# Substitutions at the interface between an antibody Fv and acyl carrier protein

The starting design is an antibody Fv that sits across a helical face and adjoining loops of a bacterial acyl carrier protein. All structures and binding changes described here are computational predictions rather than observations.

Target sequence: MQEKLLDIINSIKRNKFEDQFLELKPEQQLREDLNFDSFDLAELTVKIEEEFGVDIFEDGLVNSVHEIYAKL

Starting design: VH: EVQLLESGGGLVQPGGSLRLSCAASGFTFSKYLMSWVRQAPGKGLEWVSAISNNGVVTYYADSVKGRFTISRDNSKNTLYLQMNSLRAEDTAVYYCVKEQPPSTSGSPEDRESWGRGTTVTVSS VL: QSVLTQPPSVSEAPGQRVTIACSGSSSNTGVVDISWYQQLPGKAPTLLIYYNNNRQSGVSDRFSGSKSGTSASLAISGLQSEDEADYYCAALDVSRNALVFGGGTKVTVL

Computed backbone of the complex, before any changes:
């Protein structure tokens, strides 16, 4: 669900006092485009598991929005 | 080649202050979250503090909150730890750590790196 | 008292396999993204495994990580004398906004 993932990502960005996104693009990279560090990724992991029941790092690294969707 | 060199450790009395520095080279310093981890003599690792790549967000272990302040100067490629109200239990080797980012480039720059550490001794 | 619990030591003969357990404190904690570190005597720690099961580049495939429920494990196959070290698991505790380390496990090669 793209809307729920956007809400999660914007929640993380808001806690860092960063700009909110109107939408996510599949090619956006967690580090280079979303500016996520390991603390952000841990929060993302927990919130995705709460929302979708999936541990997105179970099978390895996830680098982009597209790869997150592929795990959902 | 990534290099992290800590300095500023020493012997200090309880209640005193020290400022640790970590000089960074060999990577784009402003891209990475940085942290401090300490290890008391004969003990395990204890995470102390972290700071986001742009310095806006800081994180602290409960044991140091209110006494320690992490900061960075991206123009000087330097990470700092201001330690106030030092206690005997703060005695440790303090390591500067460059965190591995979420991306999987696999490049040597992205590997997690630790400095050699600087020793802080808090004793009467 | 660490959120992550490890045995204090394990021992095994050269060539054998050892496994180090790392247990969380609660089944409902936000303690995620297990990593594993090796600390050789007198040296700074080095990262072996991150995000549960991913080897950092340059780390031997004799090292592997896994996670099931609240328990994580580091395995070292083909044990060598150079593997004598302290090993730490670590995780991010989201409710505390903190990285946490286990107490460490000393591996002895008999």
């Amino acid at each position: 669900m793209q809307e729920k993932l956007l809400d999660i990502i914007n929640s993380i960005k808001r806690n860092k006092f960063e700009d909110q996104f109107l939408e996510l693009k599949p090619e956006q990279q967690l580090r280079e485009d979303l500016n996520f560090d390991s603390f952000d990724l841990a929060e993302l992991t927990v919130k995705i598991e709460e929302e979708f029941g999936v541990d997105i790092f179970e099978d390895g690294l996830v680098n982009s929005v597209h790869e997150i969707y592929a795990k959902l | 080649e990534v290099q992290l060199l800590e300095s500023g450790g020493g012997l200090v009395q309880p209640g005193g202050s020290l400022r640790l520095s970590c000089a960074a080279s060999g990577f784009t310093f402003s891209k990475y979250l940085m942290s401090w981890v300490r290890q008391a003599p004969g003990k395990g690792l204890e995470w102390v503090s972290a700071i986001s790549n742009n310095g806006v967000v800081t994180y602290y272990a409960d044991s140091v909150k209110g006494r320690f302040t992490i900061s960075r100067d991206n123009s000087k490629n330097t990470l700092y730890l201001q330690m106030n109200s030092l206690r005997a239990e703060d005695t440790a080797v303090y390591y500067c750590v460059k965190e591995q980012p979420p991306s999987t480039s696999g490049s040597p720059e992205d590997r997690e790196s630790w400095g050699r550490g600087t020793t802080v001794t808090v004793s009467s | 008292q660490s959120v992550l619990t490890q045995p204090p030591s394990v021992s095994e003969a050269p060539g054998q396999r050892v496994t180090i357990a790392c247990s969380g404190s609660s089944s409902n904690t936000g303690v995620v993204d297990i990593s594993w570190y090796q600390q050789l005597p007198g040296k700074a720690p080095t990262l072996l495994i991150y995000y549960n099961n991913n080897r950092q580049s340059g780390v031997s495939d004799r090292f592997s990580g896994s996670k099931s429920g609240t328990s994580a494990s580091l395995a070292i196959s083909g044990l060598q004398s150079e593997d004598e070290a302290d090993y730490y698991c670590a995780a991010l505790d989201v409710s505390r906004n903190a990285l946490v380390f286990g107490g460490g496990t000393k591996v002895t090669v008999l």

Numbering is sequential along each chain, and residues without a chain label belong to the target. Heavy-chain L33, W47, A50 and Y59 and light-chain L92 surround target F39. The third heavy-chain loop rests against R31, while the light chain covers L41, A42, V46 and L61. Each step modifies the template, meaning the best design so far.

## 1. Heavy-chain V57->Y + light-chain A98->W

Heavy-chain V57 rests against K16, and light-chain A98 grazes F39. Once both substitutions are made, the binder is predicted to grip the target far more loosely than the template does. No reliable pose emerges, so crowding by the two large rings is only a possible explanation.

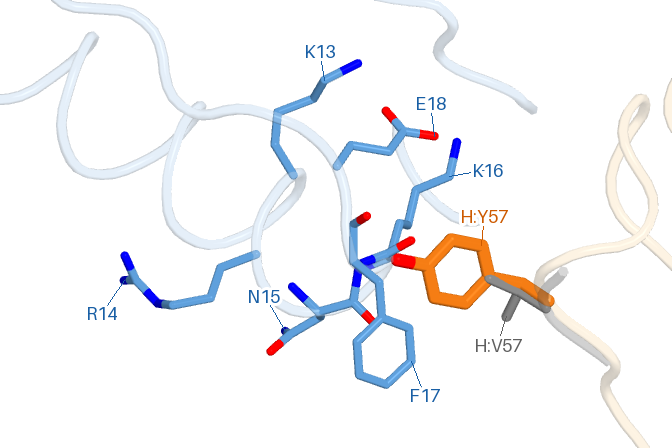
Heavy-chain V57->Y is overlaid on the earlier pose near target K16 and F17, with the old side chain gray, the new one orange and target residues blue. Throughout, dashed lines are the polar contacts of just the one model drawn; a bond that most other predictions lack is treated as absent in the text.

## 2. Heavy-chain Y59->Q + light-chain N54->D

Heavy-chain Y59 lies against F39, and light-chain N54 brushes G60 and L61. Predicted binding strength for this variant is far lower than for the template. Its placement is uncertain. Losing an aromatic partner for F39 may hurt, as may adding negative charge against an acidic target.

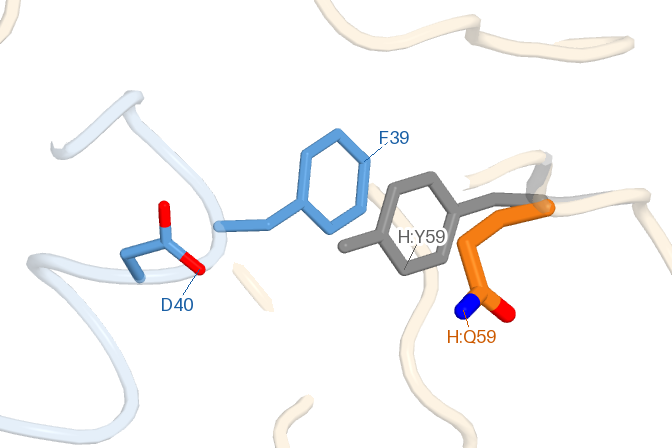
Heavy-chain Y59->Q is overlaid on the earlier pose near target F39 and D40.

## 3. Heavy-chain T104->P + light-chain D33->T

Heavy-chain T104 contacts N63, while light-chain D33 skims L41, A42, T45 and F57. Built from the template, this variant is predicted to be the stronger binder, and both substitutions carry forward.

Neither new residue holds a steady contact. Light-chain V32 gains T45, and heavy-chain P102 loses R31. Removing a carboxylate beside a largely hydrophobic patch may help, or proline may stiffen its loop, but the effects cannot be separated.

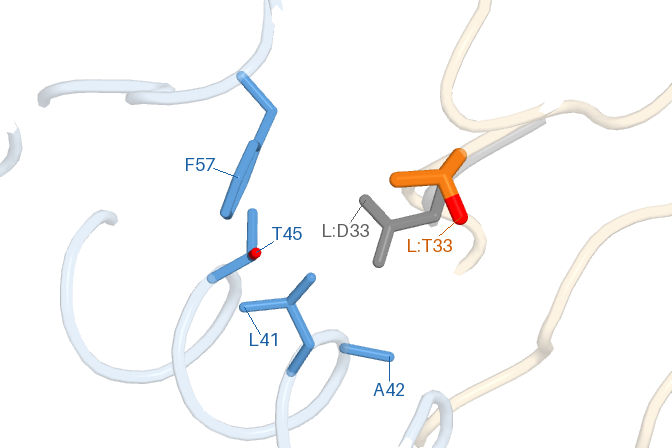
Light-chain D33->T is shown with target L41, A42, T45 and F57.

## 4. Heavy-chain Y59->V + light-chain N52->D

Heavy-chain Y59 flanks F39, and light-chain N52 just reaches F57. With these substitutions, the binder is expected to hold the target far more loosely than the template does. The complex cannot be placed with confidence. As in step 2, the lost ring and the added acid are both plausible causes.

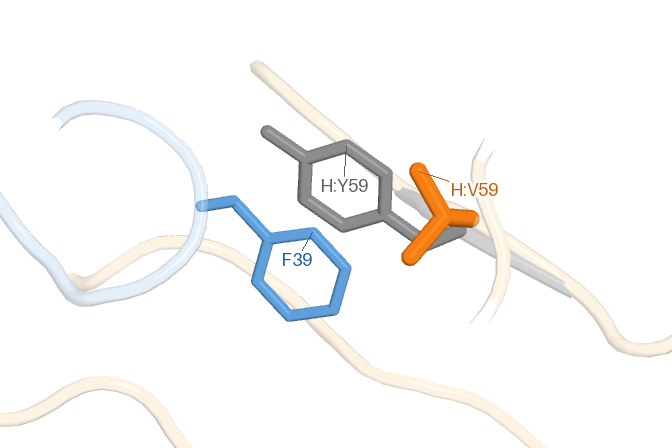
Heavy-chain Y59->V is overlaid on the earlier pose beside target F39.

## 5. Heavy-chain L33->T + heavy-chain Y59->E

Both original residues contact F39, and the leucine also meets D37. Computed binding strength falls far below the template's.

Both replacements still touch F39, and the threonine hydrogen-bonds to D37 and the backbone of S38 and F39. However, heavy-chain W47 loses F39, and heavy-chain N53 loses its hydrogen bond to N35. The new polar bonds apparently cannot make up for a less hydrophobic pocket.

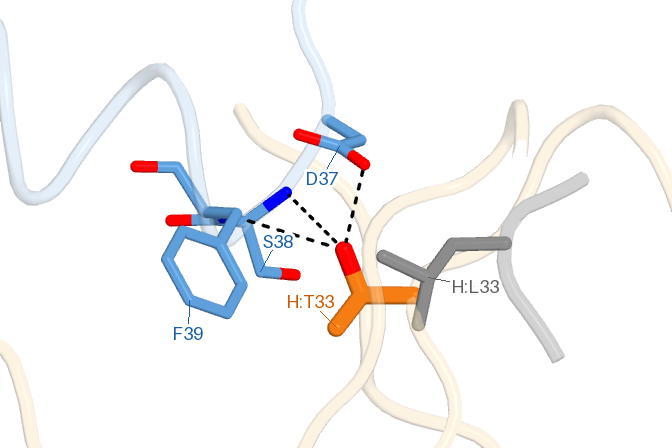
Heavy-chain L33->T is shown with target D37, S38 and F39.

## 6. Heavy-chain S52->L + light-chain N97->I

Heavy-chain S52 lightly touches K16 and D37, as light-chain N97 does F39. The resulting variant is modelled as a much weaker binder than the template.

The leucine presses against D37, while the isoleucine stays marginal. Heavy-chain L33 loses F39, and the bond to N35 disappears. A larger, nonpolar group against a carboxylate may unsettle the neighbouring contacts.

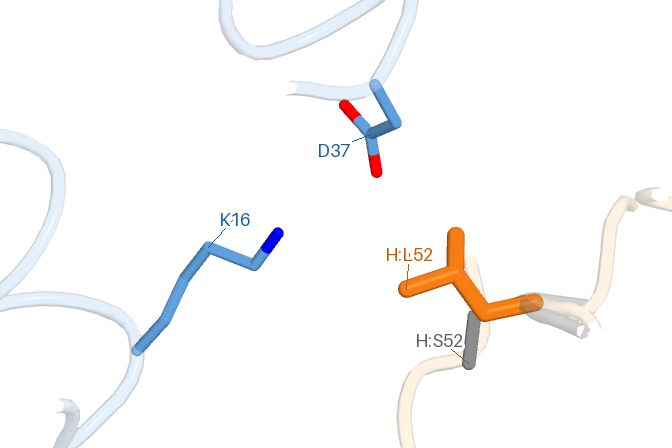
Heavy-chain S52->L is shown near target K16 and D37, with the old binder overlaid on the new pose.

## 7. Heavy-chain Y59->L + light-chain Y50->W

These tyrosines contact F39 and L61, respectively. Once both are replaced, the predicted grip is far looser than the template's.

Each replacement keeps its partner, but heavy-chain V56 loses K16 and light-chain V32 loses T45. Hydrophobic contact alone seems insufficient: leucine may fit F39 less well than a flat ring does, or tryptophan may be too bulky.

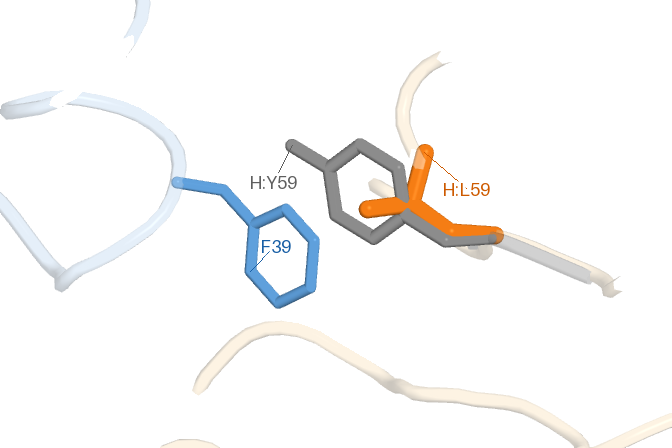
Heavy-chain Y59->L is shown beside target F39.

## 8. Heavy-chain S52->E + heavy-chain S103->N

Heavy-chain S52 grazes K16 and D37, and heavy-chain S103 hydrogen-bonds to N63. Modelled binding strength is far lower than for the template.

The glutamate forms a salt bridge with K16 but lies near E18, D37 and D40, whose repulsion may outweigh it. The asparagine rests on R31 and N63 and hydrogen-bonds to E32 instead. The bond to N35 is also lost.

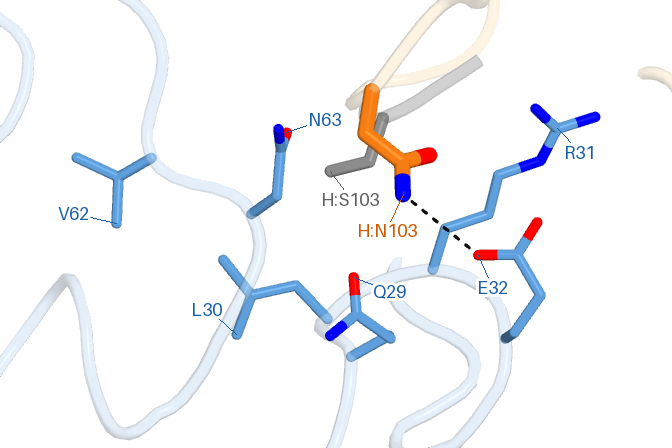
Heavy-chain S103->N is shown with target R31, E32 and N63.

## 9. Heavy-chain T58->S + light-chain L92->F

Heavy-chain T58 has no stable target contact, whereas light-chain L92 meets S38, F39 and A42. The variant is predicted to be neither stronger nor weaker, so the template stays. The serine remains off the target and the phenylalanine keeps the same partners, suggesting room for a larger hydrophobic group without clear benefit.

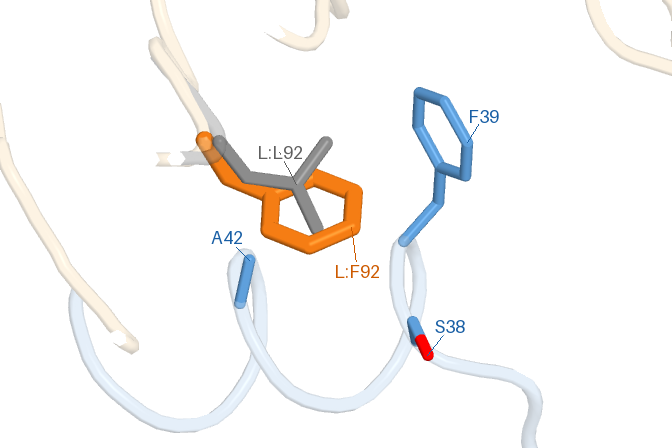
Light-chain L92->F is shown with target S38, F39 and A42.

## 10. Light-chain L92->I

The leucine that meets S38, F39 and A42 now changes alone. Once this substitution is made, the binder is predicted to grip more tightly than the template does, and it becomes the new template.

Isoleucine touches the same residues, so the contacts do not explain the gain. Branching nearer the backbone may give a closer fit or restrict side-chain motion.

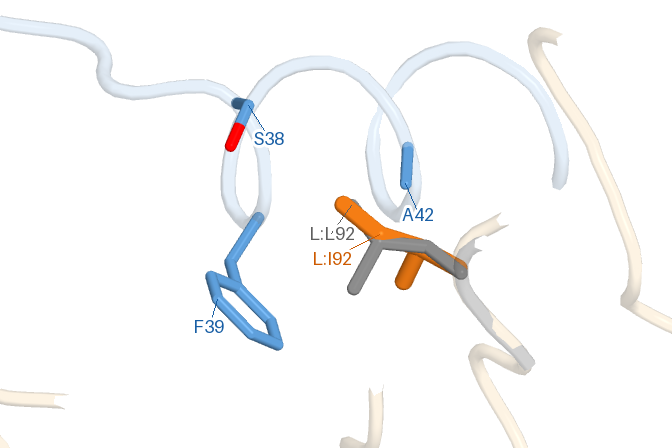
Light-chain L92->I is shown with target S38, F39 and A42.

## 11. Light-chain T33->L + light-chain L99->M

In the current template, light-chain T33 contacts F57 and light-chain L99 brushes F39. Predicted binding strength for the variant is higher, and both substitutions carry forward.

The new leucine spans L41, A42 and F57, while the methionine stays peripheral. Light-chain Y50 gains L61, light-chain Y51 gains F57, and light-chain N53 hydrogen-bonds to the E58 backbone. Fuller coverage of the hydrophobic patch is a likely reason, although neither substitution is tested alone.

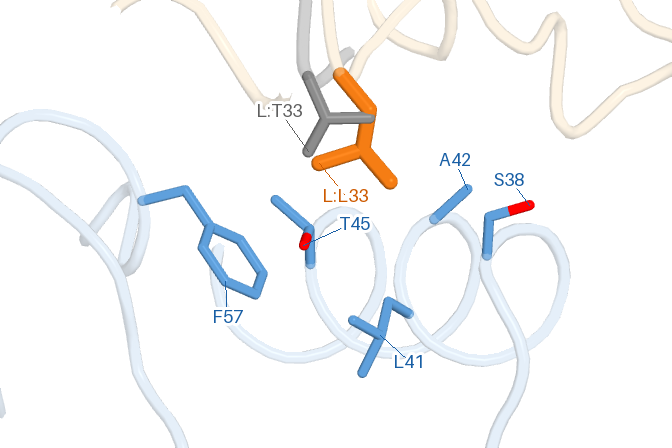
Light-chain T33->L is shown with target L41, A42 and F57.

## 12. Light-chain N54->V

Light-chain N54 now rests against L61. The valine variant is computed to be neither the stronger nor the weaker binder, and the template stays. Valine keeps that contact, suggesting that this position accepts either a polar or a nonpolar group of modest size.

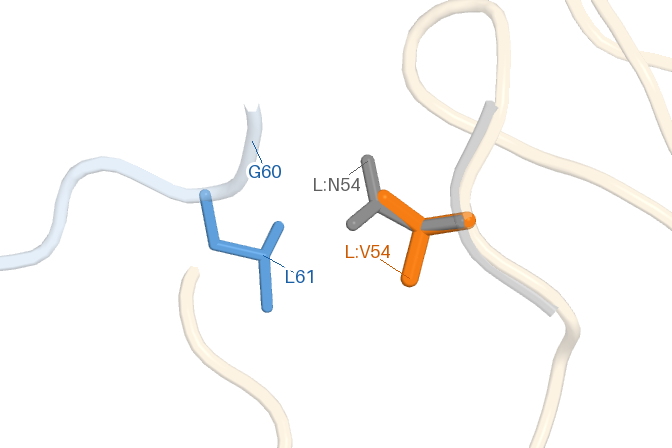
Light-chain N54->V is shown with target G60 and L61.

## 13. Heavy-chain L33->S + light-chain Y50->L

Heavy-chain L33 contacts D37 and F39, and light-chain Y50 contacts L61. After these substitutions, the binder is expected to grip more loosely than the template does.

The serine only grazes D37, the new leucine has no lasting contact, and heavy-chain E99 loses its hydrogen bonds to S38. The shorter side chains probably leave gaps.

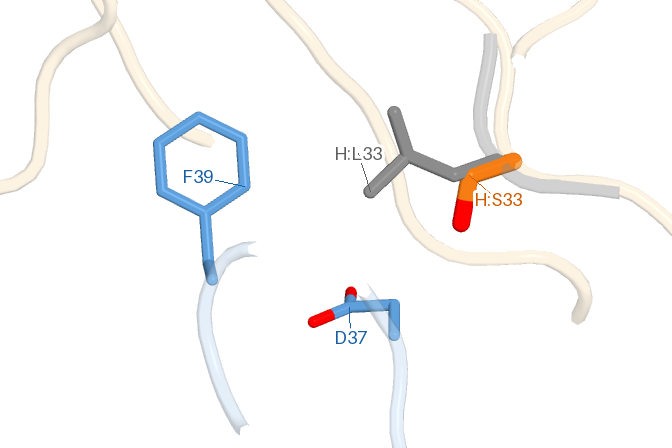
Heavy-chain L33->S is shown with target D37 and F39.

## 14. Light-chain L33->E + light-chain N97->I

Light-chain L33 covers L41, A42 and F57, while light-chain N97 skims F39. Predicted binding strength is lower than for the template.

The pose shifts. The glutamate forms a salt bridge with R31 and a hydrogen bond to S38, and the isoleucine meets A42 and E43. These gains apparently fail to repay the lost hydrophobic cover and the broken heavy-chain bonds to N35 and the S38 backbone.

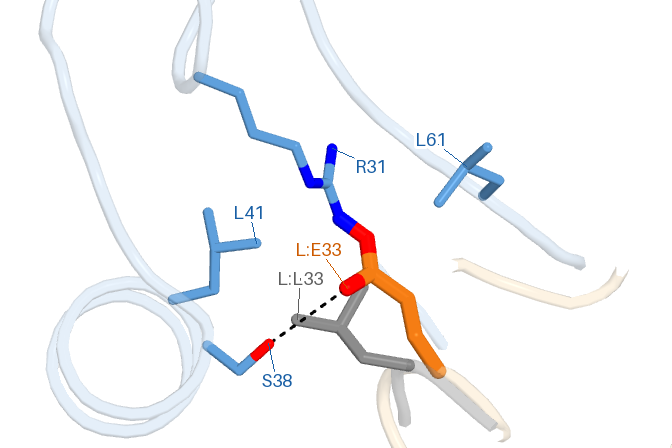
Light-chain L33->E is shown near target R31, S38 and L41, with the old binder overlaid on the new pose.

## 15. Heavy-chain L33->F

This leucine lies against D37 and F39. Built from the template, the phenylalanine variant is predicted to be the weaker binder.

The ring keeps D37 but misses F39. Heavy-chain A50 also loses F39, and the bond to N35 breaks, though others form. Leucine probably suits this pocket through shape as well as hydrophobicity.

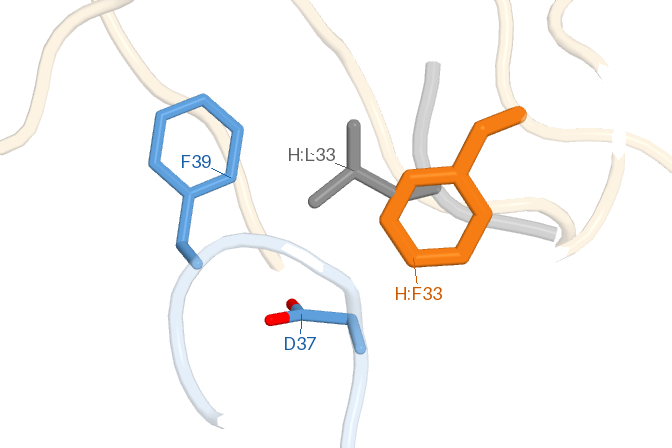
Heavy-chain L33->F is shown with target D37 and F39.

## 16. Light-chain Y51->W + light-chain A98->P

Light-chain Y51 spans L41, F57 and L61, and light-chain A98 just reaches F39. With both replaced, the modelled grip is far looser than the template's.

Tryptophan keeps the same partners and proline makes no steady contact, which hardly explains so large a drop. Proline may distort its loop, or the larger ring may fit poorly.

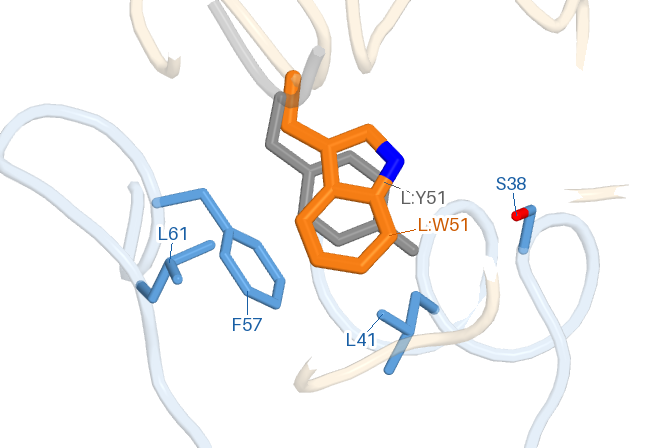
Light-chain Y51->W is shown with target L41, F57 and L61.

## 17. Heavy-chain L33->H + light-chain Y51->H

The leucine contacts D37 and F39, and the tyrosine contacts L41, F57 and L61. Computed binding strength is far lower than for the template.

The heavy-chain histidine retains only D37, and the light-chain histidine only L61. These polar rings probably weaken both hydrophobic regions at once.

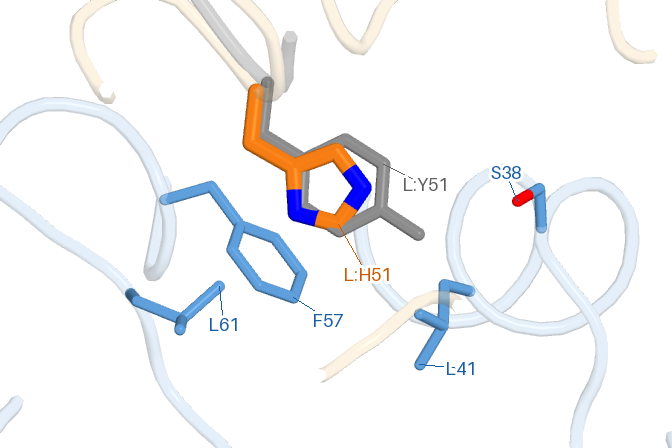
Light-chain Y51->H is shown with target L41, F57 and L61.

## 18. Heavy-chain K31->R

Heavy-chain K31 makes no persistent target contact. The arginine variant is predicted to be neither stronger nor weaker, and the template stays. Arginine forms a salt bridge with target E32 but also approaches target R31, so attraction and repulsion may cancel.

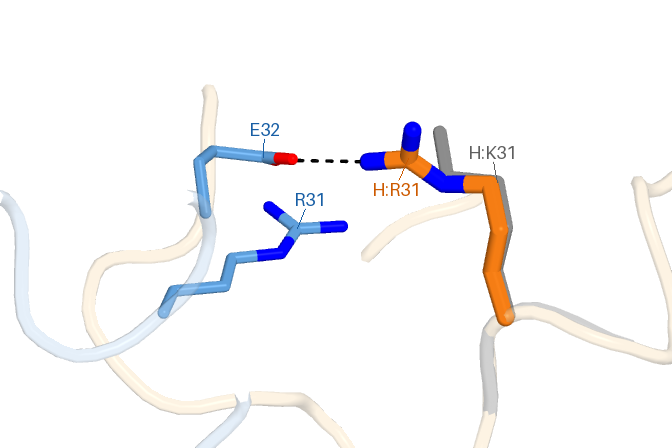
Heavy-chain K31->R is shown with target R31 and E32.

## The final design and what the target favors

The best design comes from step 11 and carries heavy-chain T104->P + light-chain D33->L + light-chain L92->I + light-chain L99->M. It is predicted to bind far more strongly than the start, with a confidently modelled interface.

Final design: VH: EVQLLESGGGLVQPGGSLRLSCAASGFTFSKYLMSWVRQAPGKGLEWVSAISNNGVVTYYADSVKGRFTISRDNSKNTLYLQMNSLRAEDTAVYYCVKEQPPSPSGSPEDRESWGRGTTVTVSS VL: QSVLTQPPSVSEAPGQRVTIACSGSSSNTGVVLISWYQQLPGKAPTLLIYYNNNRQSGVSDRFSGSKSGTSASLAISGLQSEDEADYYCAAIDVSRNAMVFGGGTKVTVL

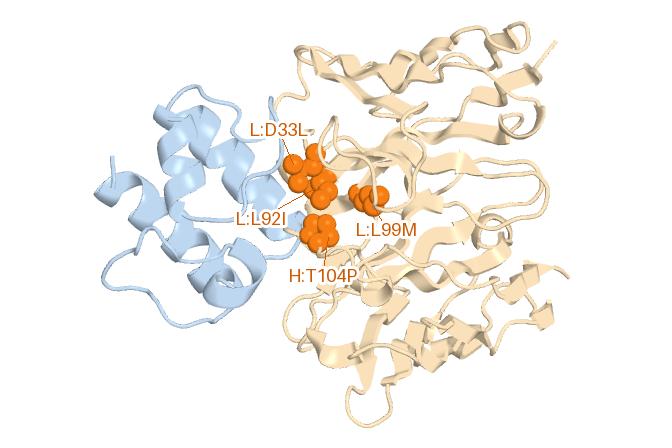
The final complex shows the target in pale blue, the binder in pale orange and the side chains that differ from the start as orange spheres.

The predictions favor a closely fitted hydrophobic pocket around target F39, built from heavy-chain L33, W47, A50 and Y59 and light-chain I92. Single substitutions support isoleucine over leucine at light-chain 92, and leucine over phenylalanine at heavy-chain 33. Every variant lacking heavy-chain Y59 fares far worse, although each carries a second substitution.

Over target L41, F57 and L61, the predictions favor leucine at light-chain 33 and tyrosines at light-chain 50 and 51, again on evidence from paired substitutions. Polar contacts complete the interface: heavy-chain N53, E99 and S103 hydrogen-bond to target N35, S38 and N63, respectively, while heavy-chain D110 and light-chain K67 form salt bridges with target R31 and D55.

The predictions disfavor designs that place acids near the target's acidic or hydrophobic surfaces, enlarge heavy-chain S52 or light-chain A98, or trade well-fitted nonpolar contacts for new hydrogen bonds or salt bridges.